The target is a tail fiber protein, with the sequence: MRGVSATALDVAASITATGNGAAVNVGDYQGIALLVLNAGATNAGTDTIKLQHSADGSTGWTDVPGGAFAAVGTAASEQSLMINADRLLKFVRVVDTLAGGATSVVRSVHLVGRKQYS

The starting antibody Fv, with VH and VL each numbered sequentially, is: VH: EVQLVQSGAEVKKPGESLKISCKGSGYTFTDYLIGWVRQMPGKGLEWMGDIAPETGLITYSEKFKVQVTISADKSISTAYLQWSSLKASDTAMYYCARVLLFSGGTIDFYLDYWGQGTLVTVSS VL: DIVMTQTPLSLSVTPGQPASISCRSSQSLEELFGITFLHWYLQKPGQSPQLLIYKVSNRASGVPDRFSGSGSGTDFTLKISRVEAEDVGVYYCSQFSFFRFTFGQGTKVEIK

A model of the two together, with the target as the first chain:
Amino acid sequence: MRGVSATALDVAASITATGNGAAVNVGDYQGIALLVLNAGATNAGTDTIKLQHSADGSTGWTDVPGGAFAAVGTAASEQSLMINADRLLKFVRVVDTLAGGATSVVRSVHLVGRKQYS
Amino acid sequence: EVQLVQSGAEVKKPGESLKISCKGSGYTFTDYLIGWVRQMPGKGLEWMGDIAPETGLITYSEKFKVQVTISADKSISTAYLQWSSLKASDTAMYYCARVLLFSGGTIDFYLDYWGQGTLVTVSS
Amino acid sequence: DIVMTQTPLSLSVTPGQPASISCRSSQSLEELFGITFLHWYLQKPGQSPQLLIYKVSNRASGVPDRFSGSGSGTDFTLKISRVEAEDVGVYYCSQFSFFRFTFGQGTKVEIK
Repeated sequence: MRGVSATALDVAASITATGNGAAVNVGDYQGIALLVLNAGATNAGTDTIKLQHSADGSTGWTDVPGGAFAAVGTAASEQSLMINADRLLKFVRVVDTLAGGATSVVRSVHLVGRKQYS
Repeated sequence: EVQLVQSGAEVKKPGESLKISCKGSGYTFTDYLIGWVRQMPGKGLEWMGDIAPETGLITYSEKFKVQVTISADKSISTAYLQWSSLKASDTAMYYCARVLLFSGGTIDFYLDYWGQGTLVTVSS
Repeated sequence: DIVMTQTPLSLSVTPGQPASISCRSSQSLEELFGITFLHWYLQKPGQSPQLLIYKVSNRASGVPDRFSGSGSGTDFTLKISRVEAEDVGVYYCSQFSFFRFTFGQGTKVEIK
């Protein structure tokens, strides 16, 4: 049985516009998993961060159930969300939505869990 | 203010069923796991399994996987441990404990608060 | 499963003297974000276990600084610089491998 694994869904990145991150293969994860957000303060307004998943990594993106963080504002934010990796499709991406004058925030998102195979 | 309150002591006979409970209060129940730990008389601690009340997912110790059922009802902030048919060897103290997953921008994975224990005695 | 082995299993200490408890894992404990999930719990007589040290060396809230933890890889140590009467009980090390815990056998600490 494997120990704890972590995959960066997006490394620490400066977010300047609403947009979608790259597809990341998470197909090896099983059971209970944690989405981990570390964000600095926005310059203004909010950044709303969520995960979407897709079977092929290019089309058919839908929201990961339980995969939406509380909005990040003008204070640093450290959040986690518990999800069922058995219900993840093979690929995930981070989605940032900036509002209320937000033009800058630094954040990272990781998936922490157990992989099926070593 | 965080509390885990377990159901009272049980005296049972072999073959009877039993469901004991662990109610959490003073925190957001679904943000944590609840683990179950057995302590046989005069022995050490044995992890039995844990449950994520938010997802319903359970991790069992291989030793206990077929012996007990772990469940939760998140609407009343309660986790359960149950046997369909008790054996004399099930006589033990049973603790529930909260698993802290994340704090201060980092991951934790330790048992930060423990219930008072439920003594289960199974004798003919 | 990772097996945690504690030595000694029992320790009788004169008040005010130091105590040291060893915990060894059957394989190197994984690090994640630079974190090793090795923890220590204390069960005082007649009480539930309580968290003492988390992630190798961090004291839980309310734990006196006479308690310290150290170690890496497979070898970990809990030290009590001066044992007091309130420190009697059974000390357990544990490791976490994602949603699974393993406890050591326990070390009983008594005052002689």

All structures and outcomes here come from computation, and none from measured binding.

The first trial makes the replacement L101W in CDR-H3 of VH, where the leucine rests against target Leu34. The change is predicted to be damaging, so the starting design remains the incumbent, the best design so far. The variant cannot be placed on the target with confidence. One possibility is that tryptophan is too bulky for the space beside Leu34.

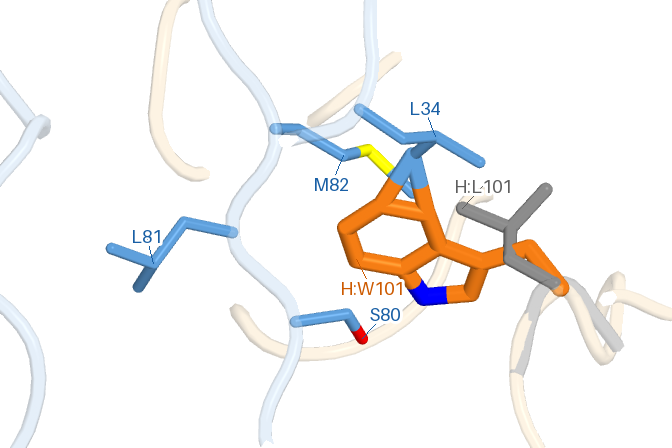
VH L101W near target Leu34, Ser80 and Met82, with the old side chain in gray, the new one in orange and target residues in blue. Here and below, any dashes link polar atoms that lie close in one sampled model; the discussion ignores those that don't recur across predictions.

In CDR-L3, VL F99L replaces a phenylalanine that lies against target Ile32. This is predicted to be severely damaging, and Phe99 stays. No reliable model of the complex emerges. Leucine is also hydrophobic, so the position probably depends on the reach or flat face of the ring.

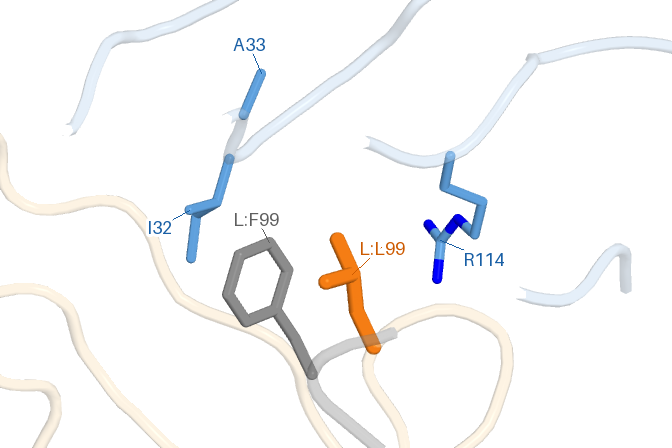
VL F99L, laid onto the incumbent's pose, with target Ile32, Ala33 and Arg114.

VH I107L alters a CDR-H3 isoleucine that only grazes target Leu34, Val36 and Val112. The replacement is predicted to be advantageous, and the variant becomes the incumbent. Leu107 settles against Val112, while elsewhere VH Thr55 trades its contact with target Met82 for one with Asn84. The two side chains are the same size, so moving the branch away from the backbone may simply give a better fit to these hydrophobic strands.

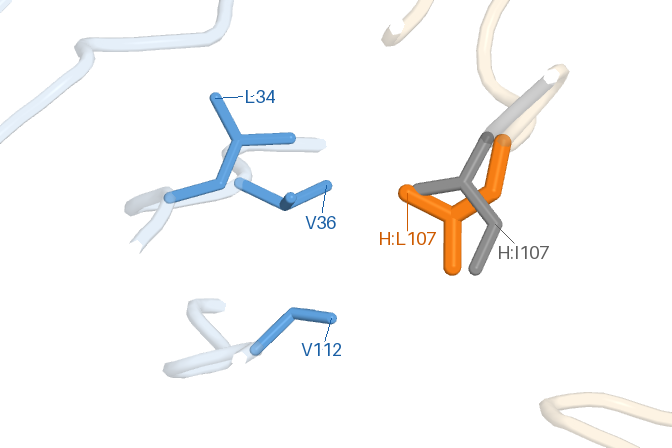
VH I107L beside target Leu34, Val36 and Val112.

At the same position, VH L107F puts an aromatic ring in place of the leucine touching target Val112. The prediction is that this is damaging, and Leu107 is kept. Phe107 reaches target Val36 as well as Val112, so the contacts alone do not explain the result. With leucine ahead of both isoleucine and phenylalanine, shape seems to matter more here than added hydrophobic surface.

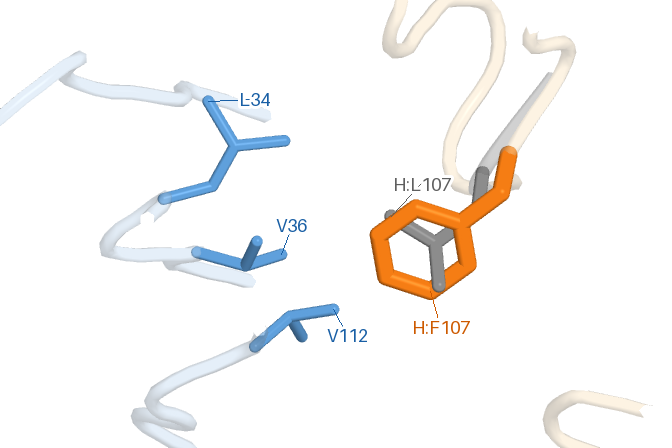
VH L107F beside target Leu34, Val36 and Val112.

The next trial, VL F98E, changes a CDR-L3 phenylalanine that contacts target Arg2, Gly3 and Arg114. Predicted to be advantageous, it is carried forward. Glu98 still lies against Arg2 and Gly3 and now forms a salt bridge with Arg114. These target loops carry positive charge, which a carboxylate probably complements better than a neutral ring does.

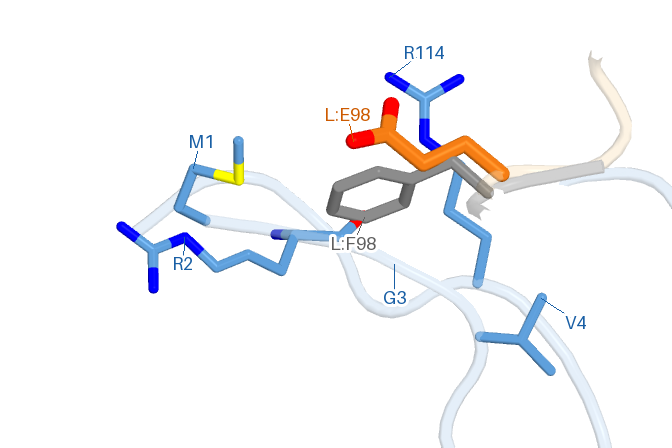
VL F98E among target Arg2, Gly3, Val4 and Arg114.

VH G105E gives a side chain to a CDR-H3 glycine whose backbone makes a hydrogen bond to target Glu78. The effect is predicted to be strongly damaging, leaving the incumbent unchanged. The variant's position on the target is uncertain, so the cause can only be inferred. The new acid may repel Glu78, or the loop may need a backbone shape that glycine adopts most easily.

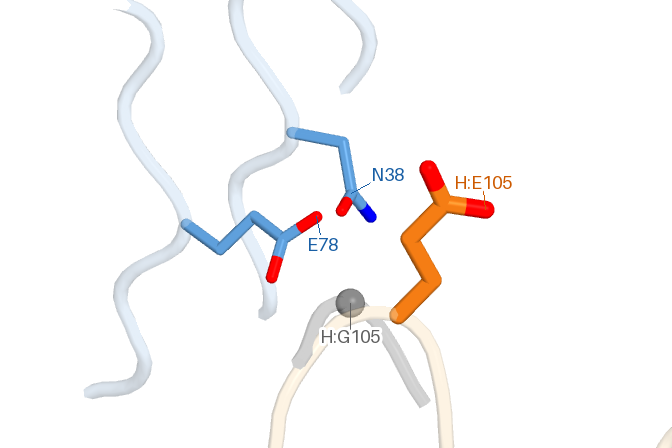
VH G105E with target Asn38 and Glu78.

VL E98R reverses the charge of the glutamate that touches target Arg2 and Gly3 and pairs with Arg114. It is predicted to be severely damaging, and Glu98 remains. Arg98 spreads across target Met1, Arg2, Gly3 and Arg114, but the salt bridge gives way to positive charges at close range. Acidic ranks above neutral and neutral above basic, an order suggesting that charge governs this position.

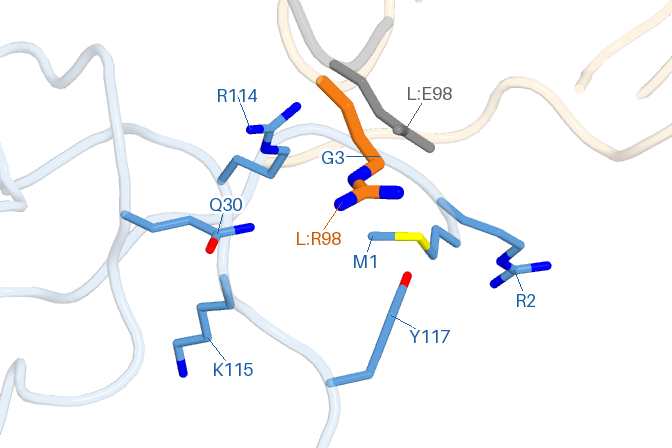
VL E98R with target Met1, Arg2, Gly3 and Arg114.

In VH F109V, valine takes the place of a CDR-H3 phenylalanine that sits against target Leu34. This replacement is predicted to be highly damaging and is dropped. The model offers no dependable arrangement of the complex. A short, branched side chain plausibly leaves empty the space that the ring fills.

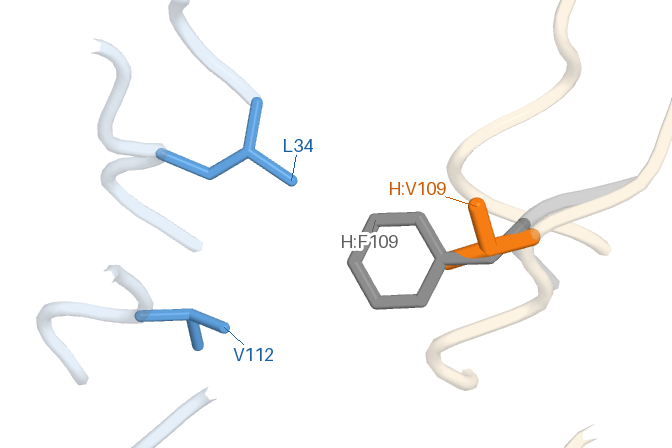
VH F109V, laid onto the incumbent's pose, with target Leu34 and Val112.

VH F109L exchanges the same phenylalanine, still against target Leu34, for a longer aliphatic residue than valine. Leucine too is predicted to be highly damaging, so Phe109 is retained. Leu109 loses the contact with Leu34 and merely brushes target Val4. Taken together, the valine and leucine variants suggest that this position needs the size or shape of a ring as well as hydrophobicity.

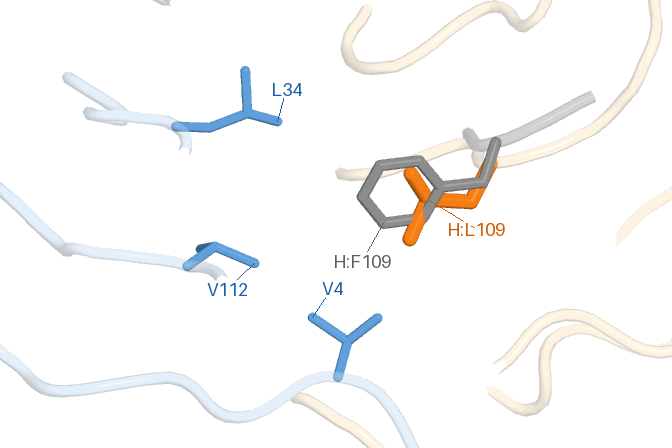
VH F109L with target Val4, Leu34 and Val112.

In CDR-H2, VH T55F replaces a threonine that meets target Ile83 and Asn84. The change is predicted to be advantageous and joins the incumbent. Phe55 keeps those contacts and extends to target Met82, although VH Ala52 loses its own contact with that residue. Methionine often packs well against aromatic rings, and fuller coverage of this strand is a likely source of the gain.

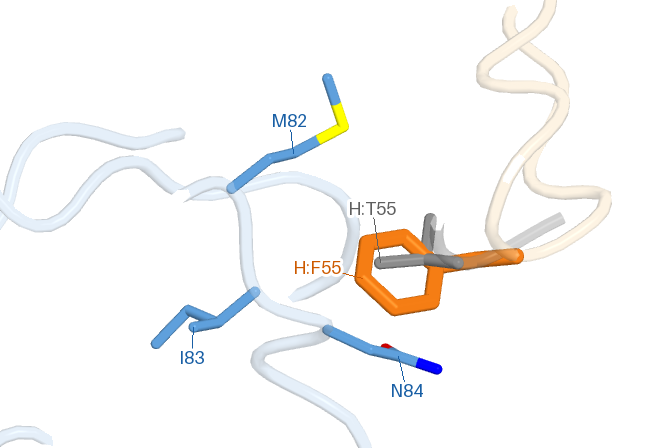
VH T55F alongside target Met82, Ile83 and Asn84.

The following trial combines two VL replacements, E30Q+E98D. In the incumbent's model, Glu30 of CDR-L1 touches target Gly3 and Val4 and makes a hydrogen bond to the Val4 backbone. Glu98 now lies against target Arg2, Gly3 and Arg114, with a hydrogen bond to the Gly3 backbone in place of its earlier salt bridge. The pair is predicted to be advantageous, and both replacements are kept.

Gln30 preserves the contacts of Glu30, while Asp98 concentrates on Arg114 and forms a salt bridge with it. VH Phe109 also gains a contact with target Val4. The shorter acid may line up better with the arginine, but neither replacement is tested alone, so the credit cannot be assigned to either.

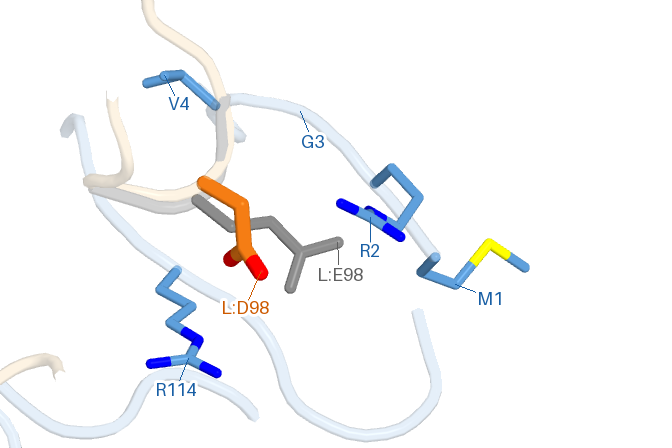
VL E98D with target Arg2, Gly3, Val4 and Arg114.

VH D108N removes the charge from a CDR-H3 aspartate that has no consistent contact with the target. It is predicted to be tolerated, with essentially no change, and the incumbent stands. Asn108 makes no lasting contact either, which probably explains why acid and amide fare alike.

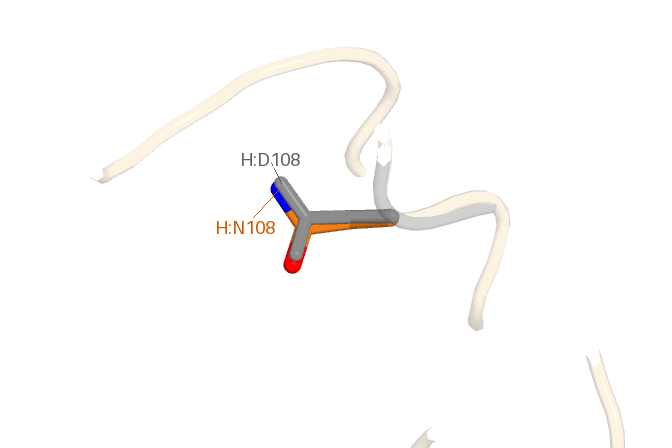
VH D108N, with no target residue near enough to be drawn.

VH E54Q turns an acid into an amide in CDR-H2, where Glu54 does not steadily engage the target. This is predicted to be tolerated but brings no gain, so it is not adopted. Gln54 skims target Met82, and contacts shift in CDR-H3. VH Leu101 gains target Met82, VH Phe102 trades target Val36 and Gln79 for Leu34 and Leu81, and VH Gly105 loses its hydrogen bond to target Glu78. These gains and losses may roughly cancel.

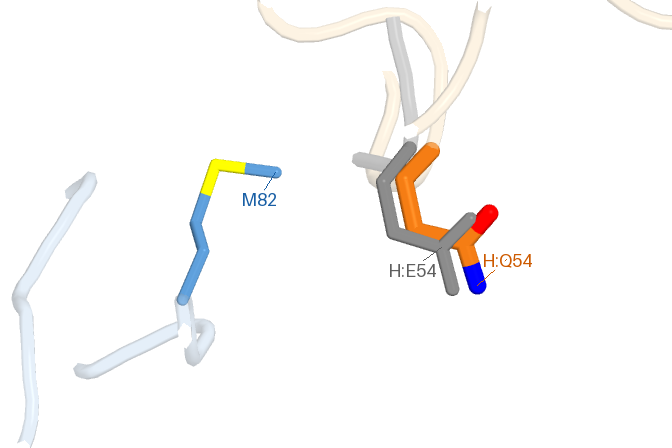
VH E54Q near target Met82.

With VH G104K, lysine replaces a CDR-H3 glycine in faint contact with target Glu78. The lysine is predicted to be tolerated, ranking about level with the incumbent, which keeps Gly104. Lys104 also only grazes Glu78 and forms no salt bridge. An opposite charge nearby seems to offer little unless the groups actually pair.

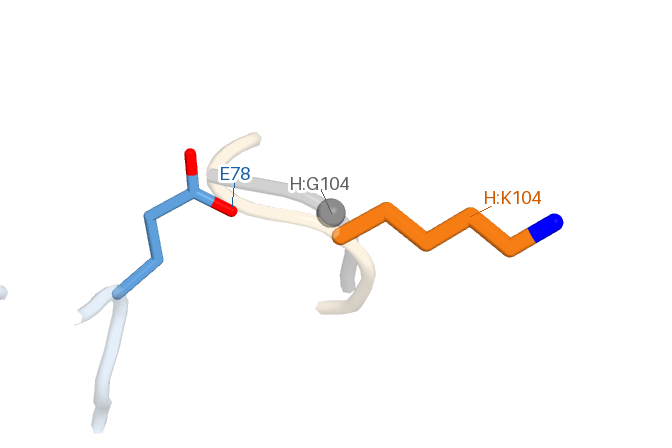
VH G104K near target Glu78.

VH D31L replaces a CDR-H1 aspartate that lightly touches target Met82. Predicted to be tolerated without benefit, it leaves the incumbent in place. Leu31 makes the same marginal contact, perhaps lying too near the edge of the interface to bury much surface. In CDR-H3, Leu101 gains target Met82, and Phe102 trades target Val36 and Gln79 for Leu34. A backbone hydrogen bond also forms between VH Gly104 and target Ser80 as the one between VH Gly105 and target Glu78 disappears.

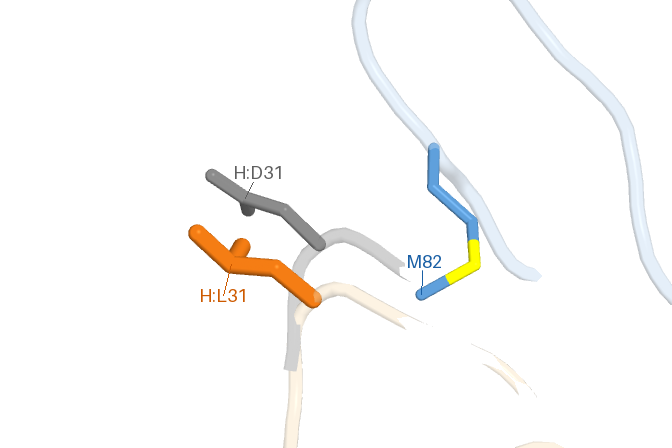
VH D31L near target Met82.

The best design overall carries VH T55F+I107L and VL E30Q+F98D relative to the start. Together these replacements are predicted to be strongly advantageous, and the interface is modelled with confidence. Its sequence is: VH: EVQLVQSGAEVKKPGESLKISCKGSGYTFTDYLIGWVRQMPGKGLEWMGDIAPEFGLITYSEKFKVQVTISADKSISTAYLQWSSLKASDTAMYYCARVLLFSGGTLDFYLDYWGQGTLVTVSS VL: DIVMTQTPLSLSVTPGQPASISCRSSQSLQELFGITFLHWYLQKPGQSPQLLIYKVSNRASGVPDRFSGSGSGTDFTLKISRVEAEDVGVYYCSQFSDFRFTFGQGTKVEIK

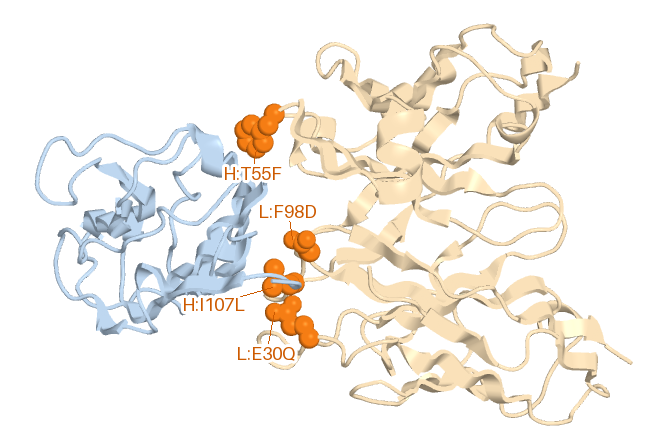
The whole final complex, with the target in pale blue, the binder in pale orange and side chains that differ from the start as orange spheres.

Against this target, the predictions favor well-fitted hydrophobic side chains across the strands that carry Ile32, Leu34, Met82 and Val112. Phenylalanine is preferred at VH 55, VH 109 and VL 99, and leucine at VH 101 and VH 107. VH Leu33, Leu57 and Phe102 and VL Leu32, Phe33 and Phe96 also line the modelled interface, though no trial tests them. At the target's loops, the predictions favor an acid at VL 98 facing Arg114, best of all as aspartate combined with VL Gln30, which hydrogen bonds to the backbone of target Val4.

The changes to avoid are smaller aliphatic residues at VH 109 or VL 99, bulky rings at VH 101 or VH 107, positive charge at VL 98, and glutamate in place of VH Gly105 beside target Glu78. The peripheral VH positions 31, 54, 104 and 108 accept the replacements tried, with no predicted gain.